The surface this binder covers on bacterial cytokinin riboside 5'-monophosphate phosphoribohydrolase is made of helices, a short strand and nearby loops, with small nonpolar side chains set among charged ones. The binder is a 77-residue minibinder that meets it with two helices.

Target sequence: MTVIRSVCVFCGSRVGENPEFRAAARRLGELLATHNLRLVYGGGSIGLMGVLADAVLANGGEVHGVIPRFLDRIEVGHRRVTSLDVVESMHERKAAMFEMADAFIVLPGGLGTLDETIEIVTWRQLGLHDKPIIVVDHKGYWEPLLALVDHTVREGFAGKSTRELFHVVSDVRSVLPALKVAAEDASGKAAPAKVL

Starting binder: SIVAVQRRGLRRHLRKAAAVIRRTQRALARAGGEEADALREEIRLLKEYAREKTRALRKNIRSQQAYDRRKSGLARQ

All structures and binding changes here come from a model's assessment of each mutant's interface, not from measurement. Every substitution is made in the working design, the best binder so far.

Will the target be bound less tightly after p.Ala19Gly? Yes, less tightly, by prediction. Ala19, in the binder's first helix, only grazes target Glu184, and the mutant cannot be placed reliably. Glycine's flexibility may weaken the helix.

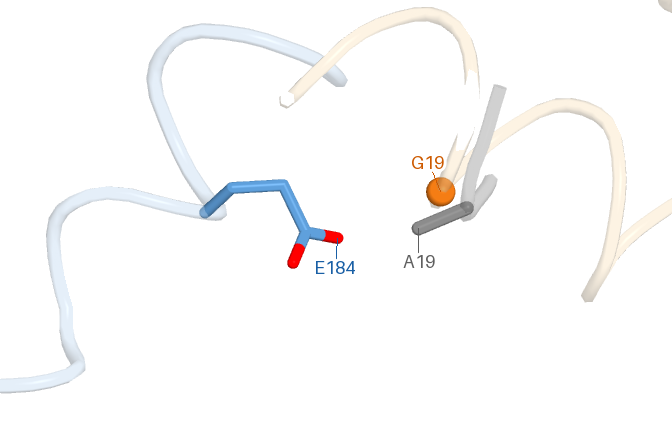
The p.Ala19Gly site beside target Glu184, with the old side chain gray, the new orange and the target blue. Dashes in these pictures mark polar contacts in a single prediction; the discussion ignores those that don't recur across predictions.

Is p.Val5Asn with p.Glu42Gly something I'd regret ordering? Probably; predicted binding gets far worse. Binder Val5 rests against target Lys160 and Ser161, while Glu42, in the binder's second helix, forms a salt bridge with target Lys180. The mutant has no dependable pose, and either substitution could be responsible.

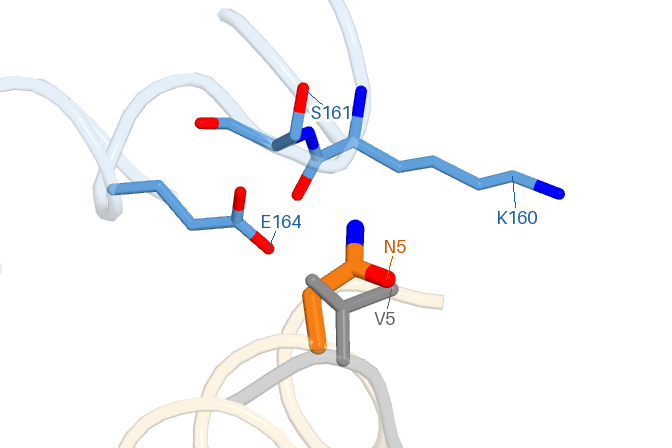
Here p.Val5Asn is overlaid on the earlier pose, near target Lys160, Ser161 and Glu164.

How would you rate p.Gln6Asp: helps, hurts, or neutral? It hurts predicted binding. Binder Gln6 hydrogen-bonds to target Asp150. The mutant's placement is uncertain, but aspartate would plausibly replace that bond with repulsion between two acids.

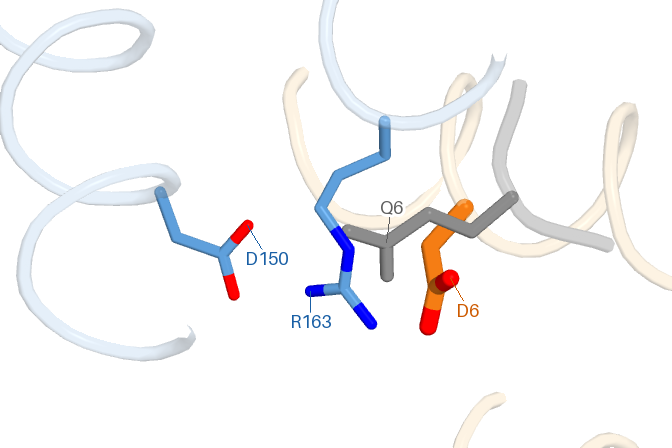
The p.Gln6Asp site with target Asp150 and Arg163.

Will binding loosen after p.Ala17Gly and p.Tyr49Phe? Yes, it is predicted to loosen greatly. Binder Ala17 brushes target Val181, and binder Tyr49 lies across target Pro177, Ala178 and Val181. With no trustworthy pose for the mutant, a floppier helix and a missing hydroxyl both remain possible causes.

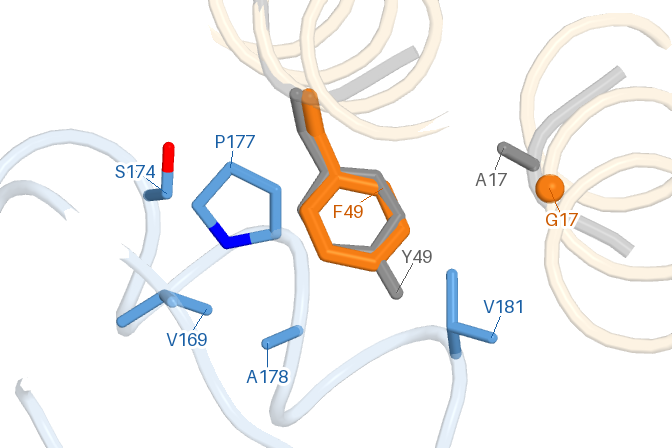
Both p.Tyr49Phe and p.Ala17Gly, among target Val169, Ser174, Pro177, Ala178 and Val181.

Would I regret ordering p.Val5Ser with p.Arg12Lys? Probably; modelled binding gets worse. Binder Val5 sits against target Lys160 and Ser161, and binder Arg12 just reaches target Glu164. Serine offers less nonpolar surface and lysine less reach, but the new contacts are too uncertain to assign blame.

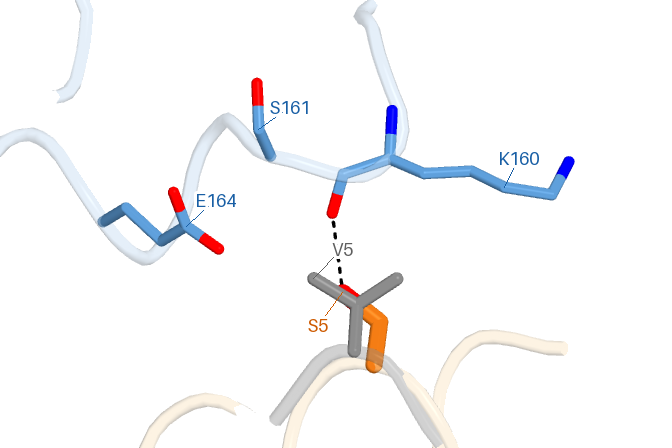
The p.Val5Ser site with target Lys160, Ser161 and Glu164.

Does p.Glu42Arg help, hurt, or do neither? It hurts, the model predicts. No reliable pose emerges, but the binder's salt-bridge partner for target Lys180 is now positive too, suggesting that this site prefers an acid. The starting sequence remains the working design.

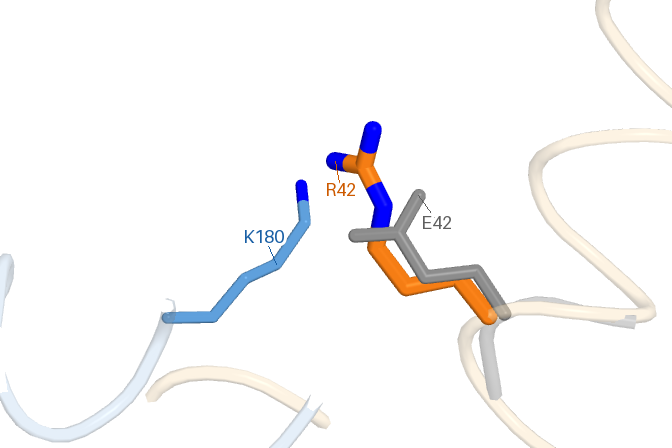
Here p.Glu42Arg is overlaid on the earlier pose, beside target Lys180.

Will the target be held less tightly after p.Glu48Arg and p.Glu52Asp? No, far more tightly in the prediction, and this becomes the working design. Binder Glu48 has a salt bridge with target Arg173; arginine instead leans against it despite their like charges. The shorter binder Asp52 keeps hydrogen bonds to target Ser170, including its backbone, but gives up target Val169 and Ser174.

These local changes hardly explain the gain. Perhaps the second helix seats better overall: binder Leu45, Tyr49 and Lys59 gain contacts with target Pro177, Ser174 and Glu143, respectively, and binder Arg44 no longer crowds target Arg173. Neither substitution can take sole credit.

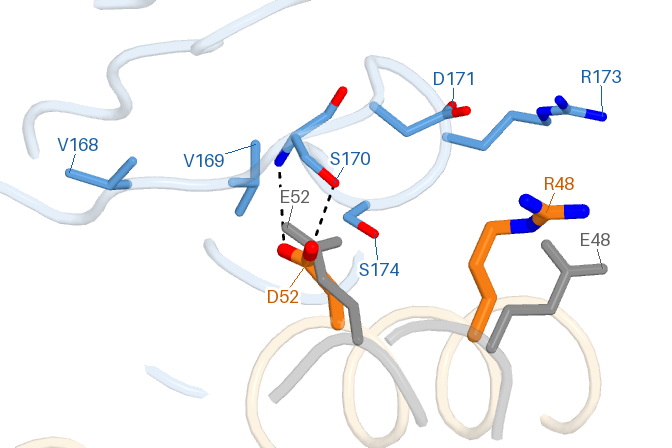
Both p.Glu52Asp and p.Glu48Arg, near target Val169, Ser170, Arg173 and Ser174.

Is p.Lys16Glu an order I'd regret? Probably; computed binding falls sharply. Binder Lys16 lies along target Glu184 and Asp185, whereas glutamate meets target Val181 and Asp185, putting acid beside acid. The pose shifts, and binder Arg12 loses its salt bridge to target Glu164. In this design, repulsion may unsettle the first helix.

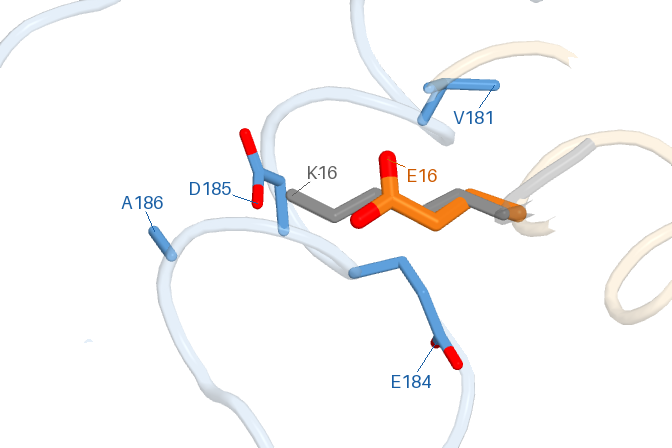
The p.Lys16Glu site with target Val181, Glu184, Asp185 and Ala186.

What is your verdict on p.Ile2Trp: helps, hurts, or neutral? It hurts expected binding. Binder Ile2 nestles against target Asp150 and Val153. Tryptophan keeps both and adds target Arg154 and Lys160, while binder Tyr67 also reaches that arginine. The contacts leave the loss unexplained; touching more need not mean fitting better.

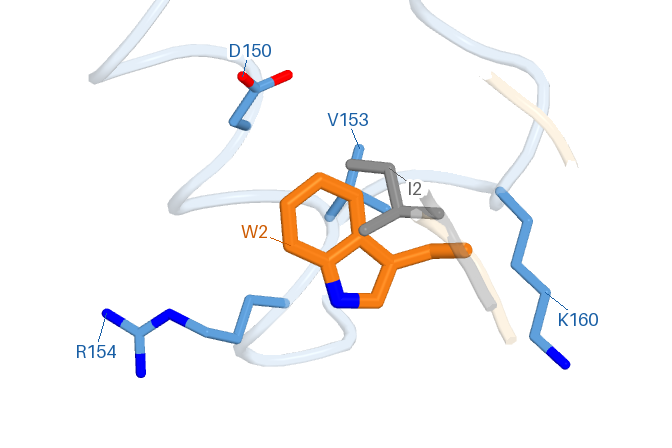
The p.Ile2Trp site with target Asp150, Val153, Arg154 and Lys160.

Will the grip weaken after p.Lys16Phe and p.Asp52Arg? Yes, it is predicted to weaken severely. The binder loses a positive charge beside target Glu184 and Asp185, along with the short acid that hydrogen-bonds to target Ser170. Either loss could matter, and the model cannot settle on a placement.

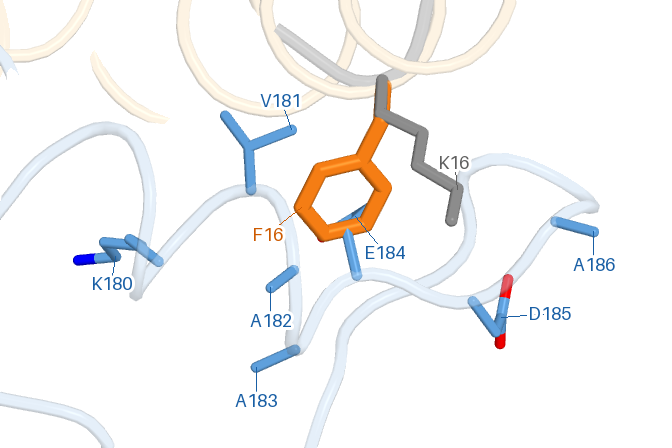
Here p.Lys16Phe is overlaid on the earlier pose, along target Lys180 through Ala186.

Would I regret ordering p.Leu45Thr? Not really; predicted binding is about the same. Leucine and threonine both rest on target Pro177, so the smaller side chain seems sufficient. The working design keeps leucine.

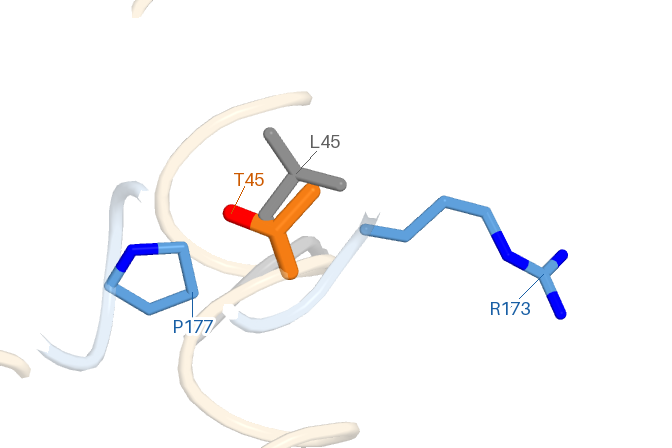
The p.Leu45Thr site with target Arg173 and Pro177.

Is p.Arg48Lys helpful, harmful, or neutral? Helpful to predicted binding, so it is carried forward. Binder Arg48 presses against target Arg173, whereas lysine only skims target Ser170, which may ease repulsion. Other contacts rearrange too: binder Lys16 gains a hydrogen bond to the backbone of target Ala182, while binder Gln6 loses its bond to target Asp150.

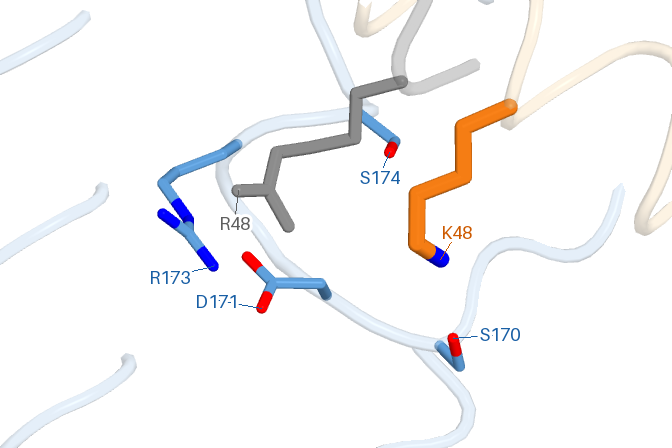
The p.Arg48Lys site with target Ser170, Asp171, Arg173 and Ser174.

Will the target be bound less tightly after p.Gly9Gln and p.Leu45Asn? No, about equally tightly by prediction, and neither is kept. Binder Gln9 settles against target Glu164, which glycine scarcely reaches. Binder Asn45 retains only a light touch on target Pro177, where leucine covers both Pro177 and Arg173. Gains and losses may cancel.

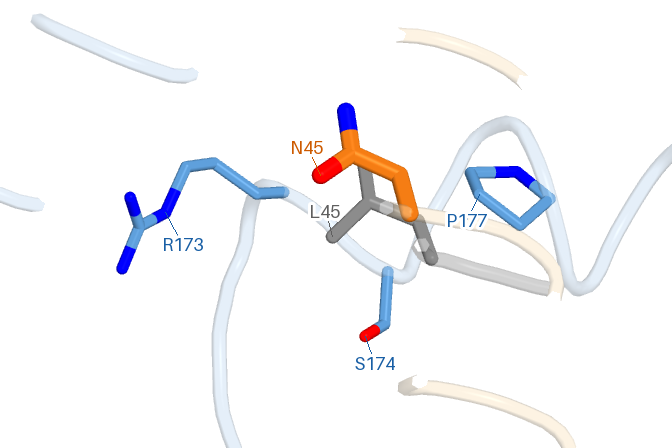
The p.Leu45Asn site with target Arg173, Ser174 and Pro177.

Is p.His13Phe with p.Asn60Asp something I'd regret ordering? No, modelled binding improves, and both join the working design. Binder Phe13 keeps histidine's contact with target Val181, a suitably nonpolar partner, but loses target His167. Binder Asp60 turns a glancing contact with target Arg163 into a salt bridge, despite the like charge of nearby target Asp150. Binder Ser63 also gains a hydrogen bond to target Arg154. Either substitution could drive the improvement.

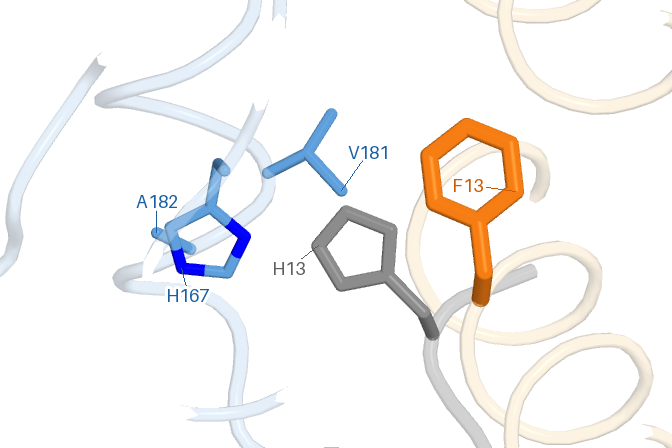
The p.His13Phe site with target His167, Val181 and Ala182.

How would you rate p.Ile2Glu with p.Tyr49Phe? The pair hurts predicted binding badly. Binder Glu2 keeps target Lys160 but loses isoleucine's contacts with target Val153 and Arg154. Binder Phe49 gives up target Ser174 and Pro177 and picks up His167, while binder Ser63 and Gln64 stop hydrogen-bonding to target Arg154. Lost nonpolar packing, the lost hydroxyl or both may be responsible.

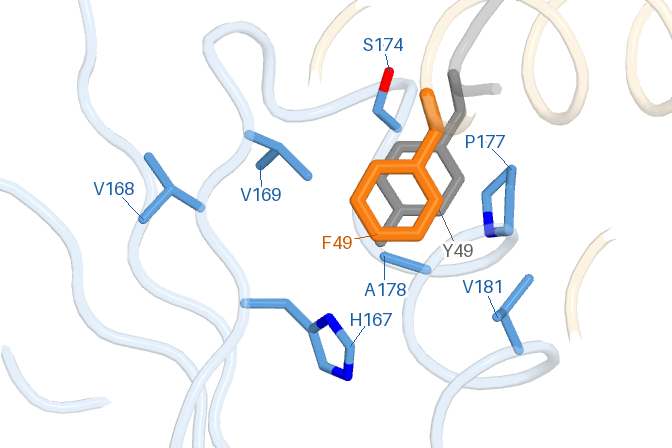
The p.Tyr49Phe site with target His167, Val169, Ser174, Pro177 and Val181.

Will binding loosen after p.Leu45Ala and p.Gln64Arg? Yes, it is expected to. Binder position 45 makes only faint contact before and after, but binder Arg64 merely grazes target Arg154, to which glutamine hydrogen-bonds. Trading that bond for a like charge is a plausible cost, though it is not tested alone.

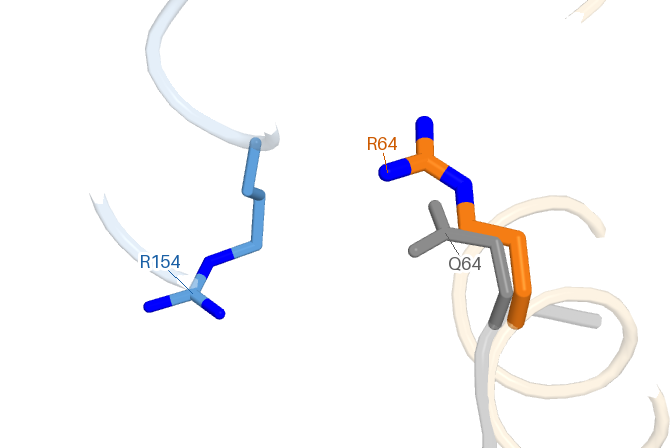
The p.Gln64Arg site beside target Arg154.

Would I regret ordering p.Ser1Ile with p.Arg12Ile? Probably; predicted binding gets much worse. The binder's first residue brushes target Lys160 either way. Binder Arg12, however, forms a salt bridge with target Glu164 and touches Ala186, while isoleucine finds no stable partner. That loss is the likelier cause, although the pair cannot be separated.

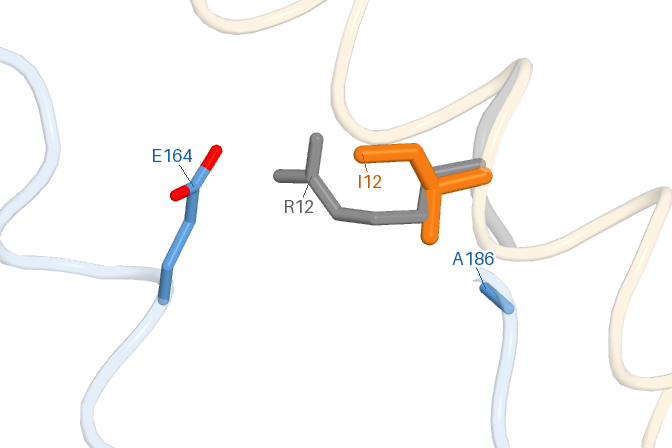
The p.Arg12Ile site with target Glu164 and Ala186.

Do p.Lys16Glu and p.Ala17Val help, hurt, or do neither? They are neutral in the prediction and are not kept. Binder Lys16 contacts target Val181, Ala182, Glu184 and Ala186; glutamate instead sits against the like-charged target Asp185. Binder position 17 meets target Val181 either way. The contacts do not explain why glutamate is now tolerated; valine or the intervening substitutions may compensate.

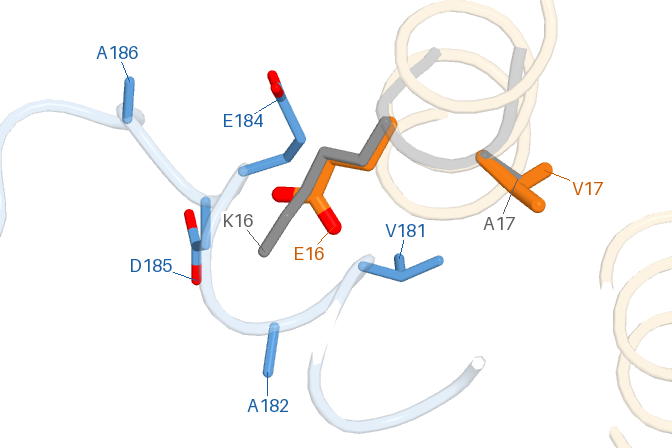
Both p.Lys16Glu and p.Ala17Val, near target Val181, Ala182, Glu184, Asp185 and Ala186.

The best design overall carries p.His13Phe, p.Glu48Lys, p.Glu52Asp and p.Asn60Asp. It has a confidently modelled interface and is predicted to bind far better than the start.

Final binder: SIVAVQRRGLRRFLRKAAAVIRRTQRALARAGGEEADALREEIRLLKKYARDKTRALRKDIRSQQAYDRRKSGLARQ

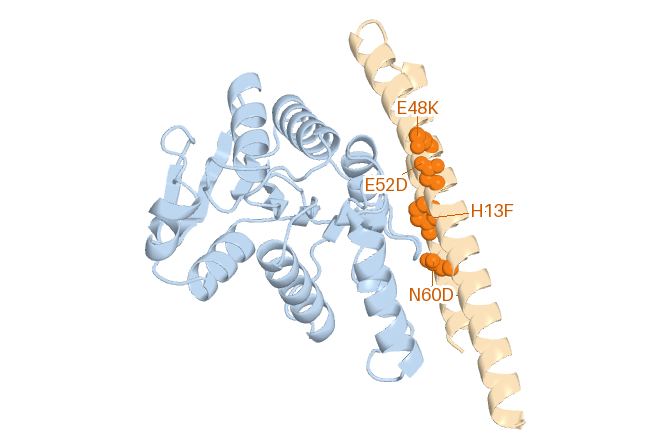
The whole final complex, with the target pale blue, the binder pale orange and the side chains that differ from the start as orange spheres.

What, then, does this target want? The predictions favor nonpolar cover for target Pro177, Ala178 and Val181, supplied by binder Phe13, Ala17, Val20, Leu46 and Tyr49, with binder Ile2 and Val5 covering the patch around target Val153 and Lys160. Around these they favor complementary charges: binder Arg12, Arg23, Glu42 and Asp60 face target Glu164, Glu184, Lys180 and Arg163, respectively. Neutral binder Ser63 and Gln64 hydrogen-bond to target Arg154. Lysine is preferred to arginine at binder position 48, alongside aspartate at 52, while position 45 tolerates smaller polar residues.

The predictions discourage glycine at binder position 19, tryptophan at 2, aspartate at 6 and arginine at 42, and make glutamate at 16 a risk that depends on context. On evidence from paired substitutions only, they also favor keeping binder Val5, Arg12, Tyr49 and Gln64.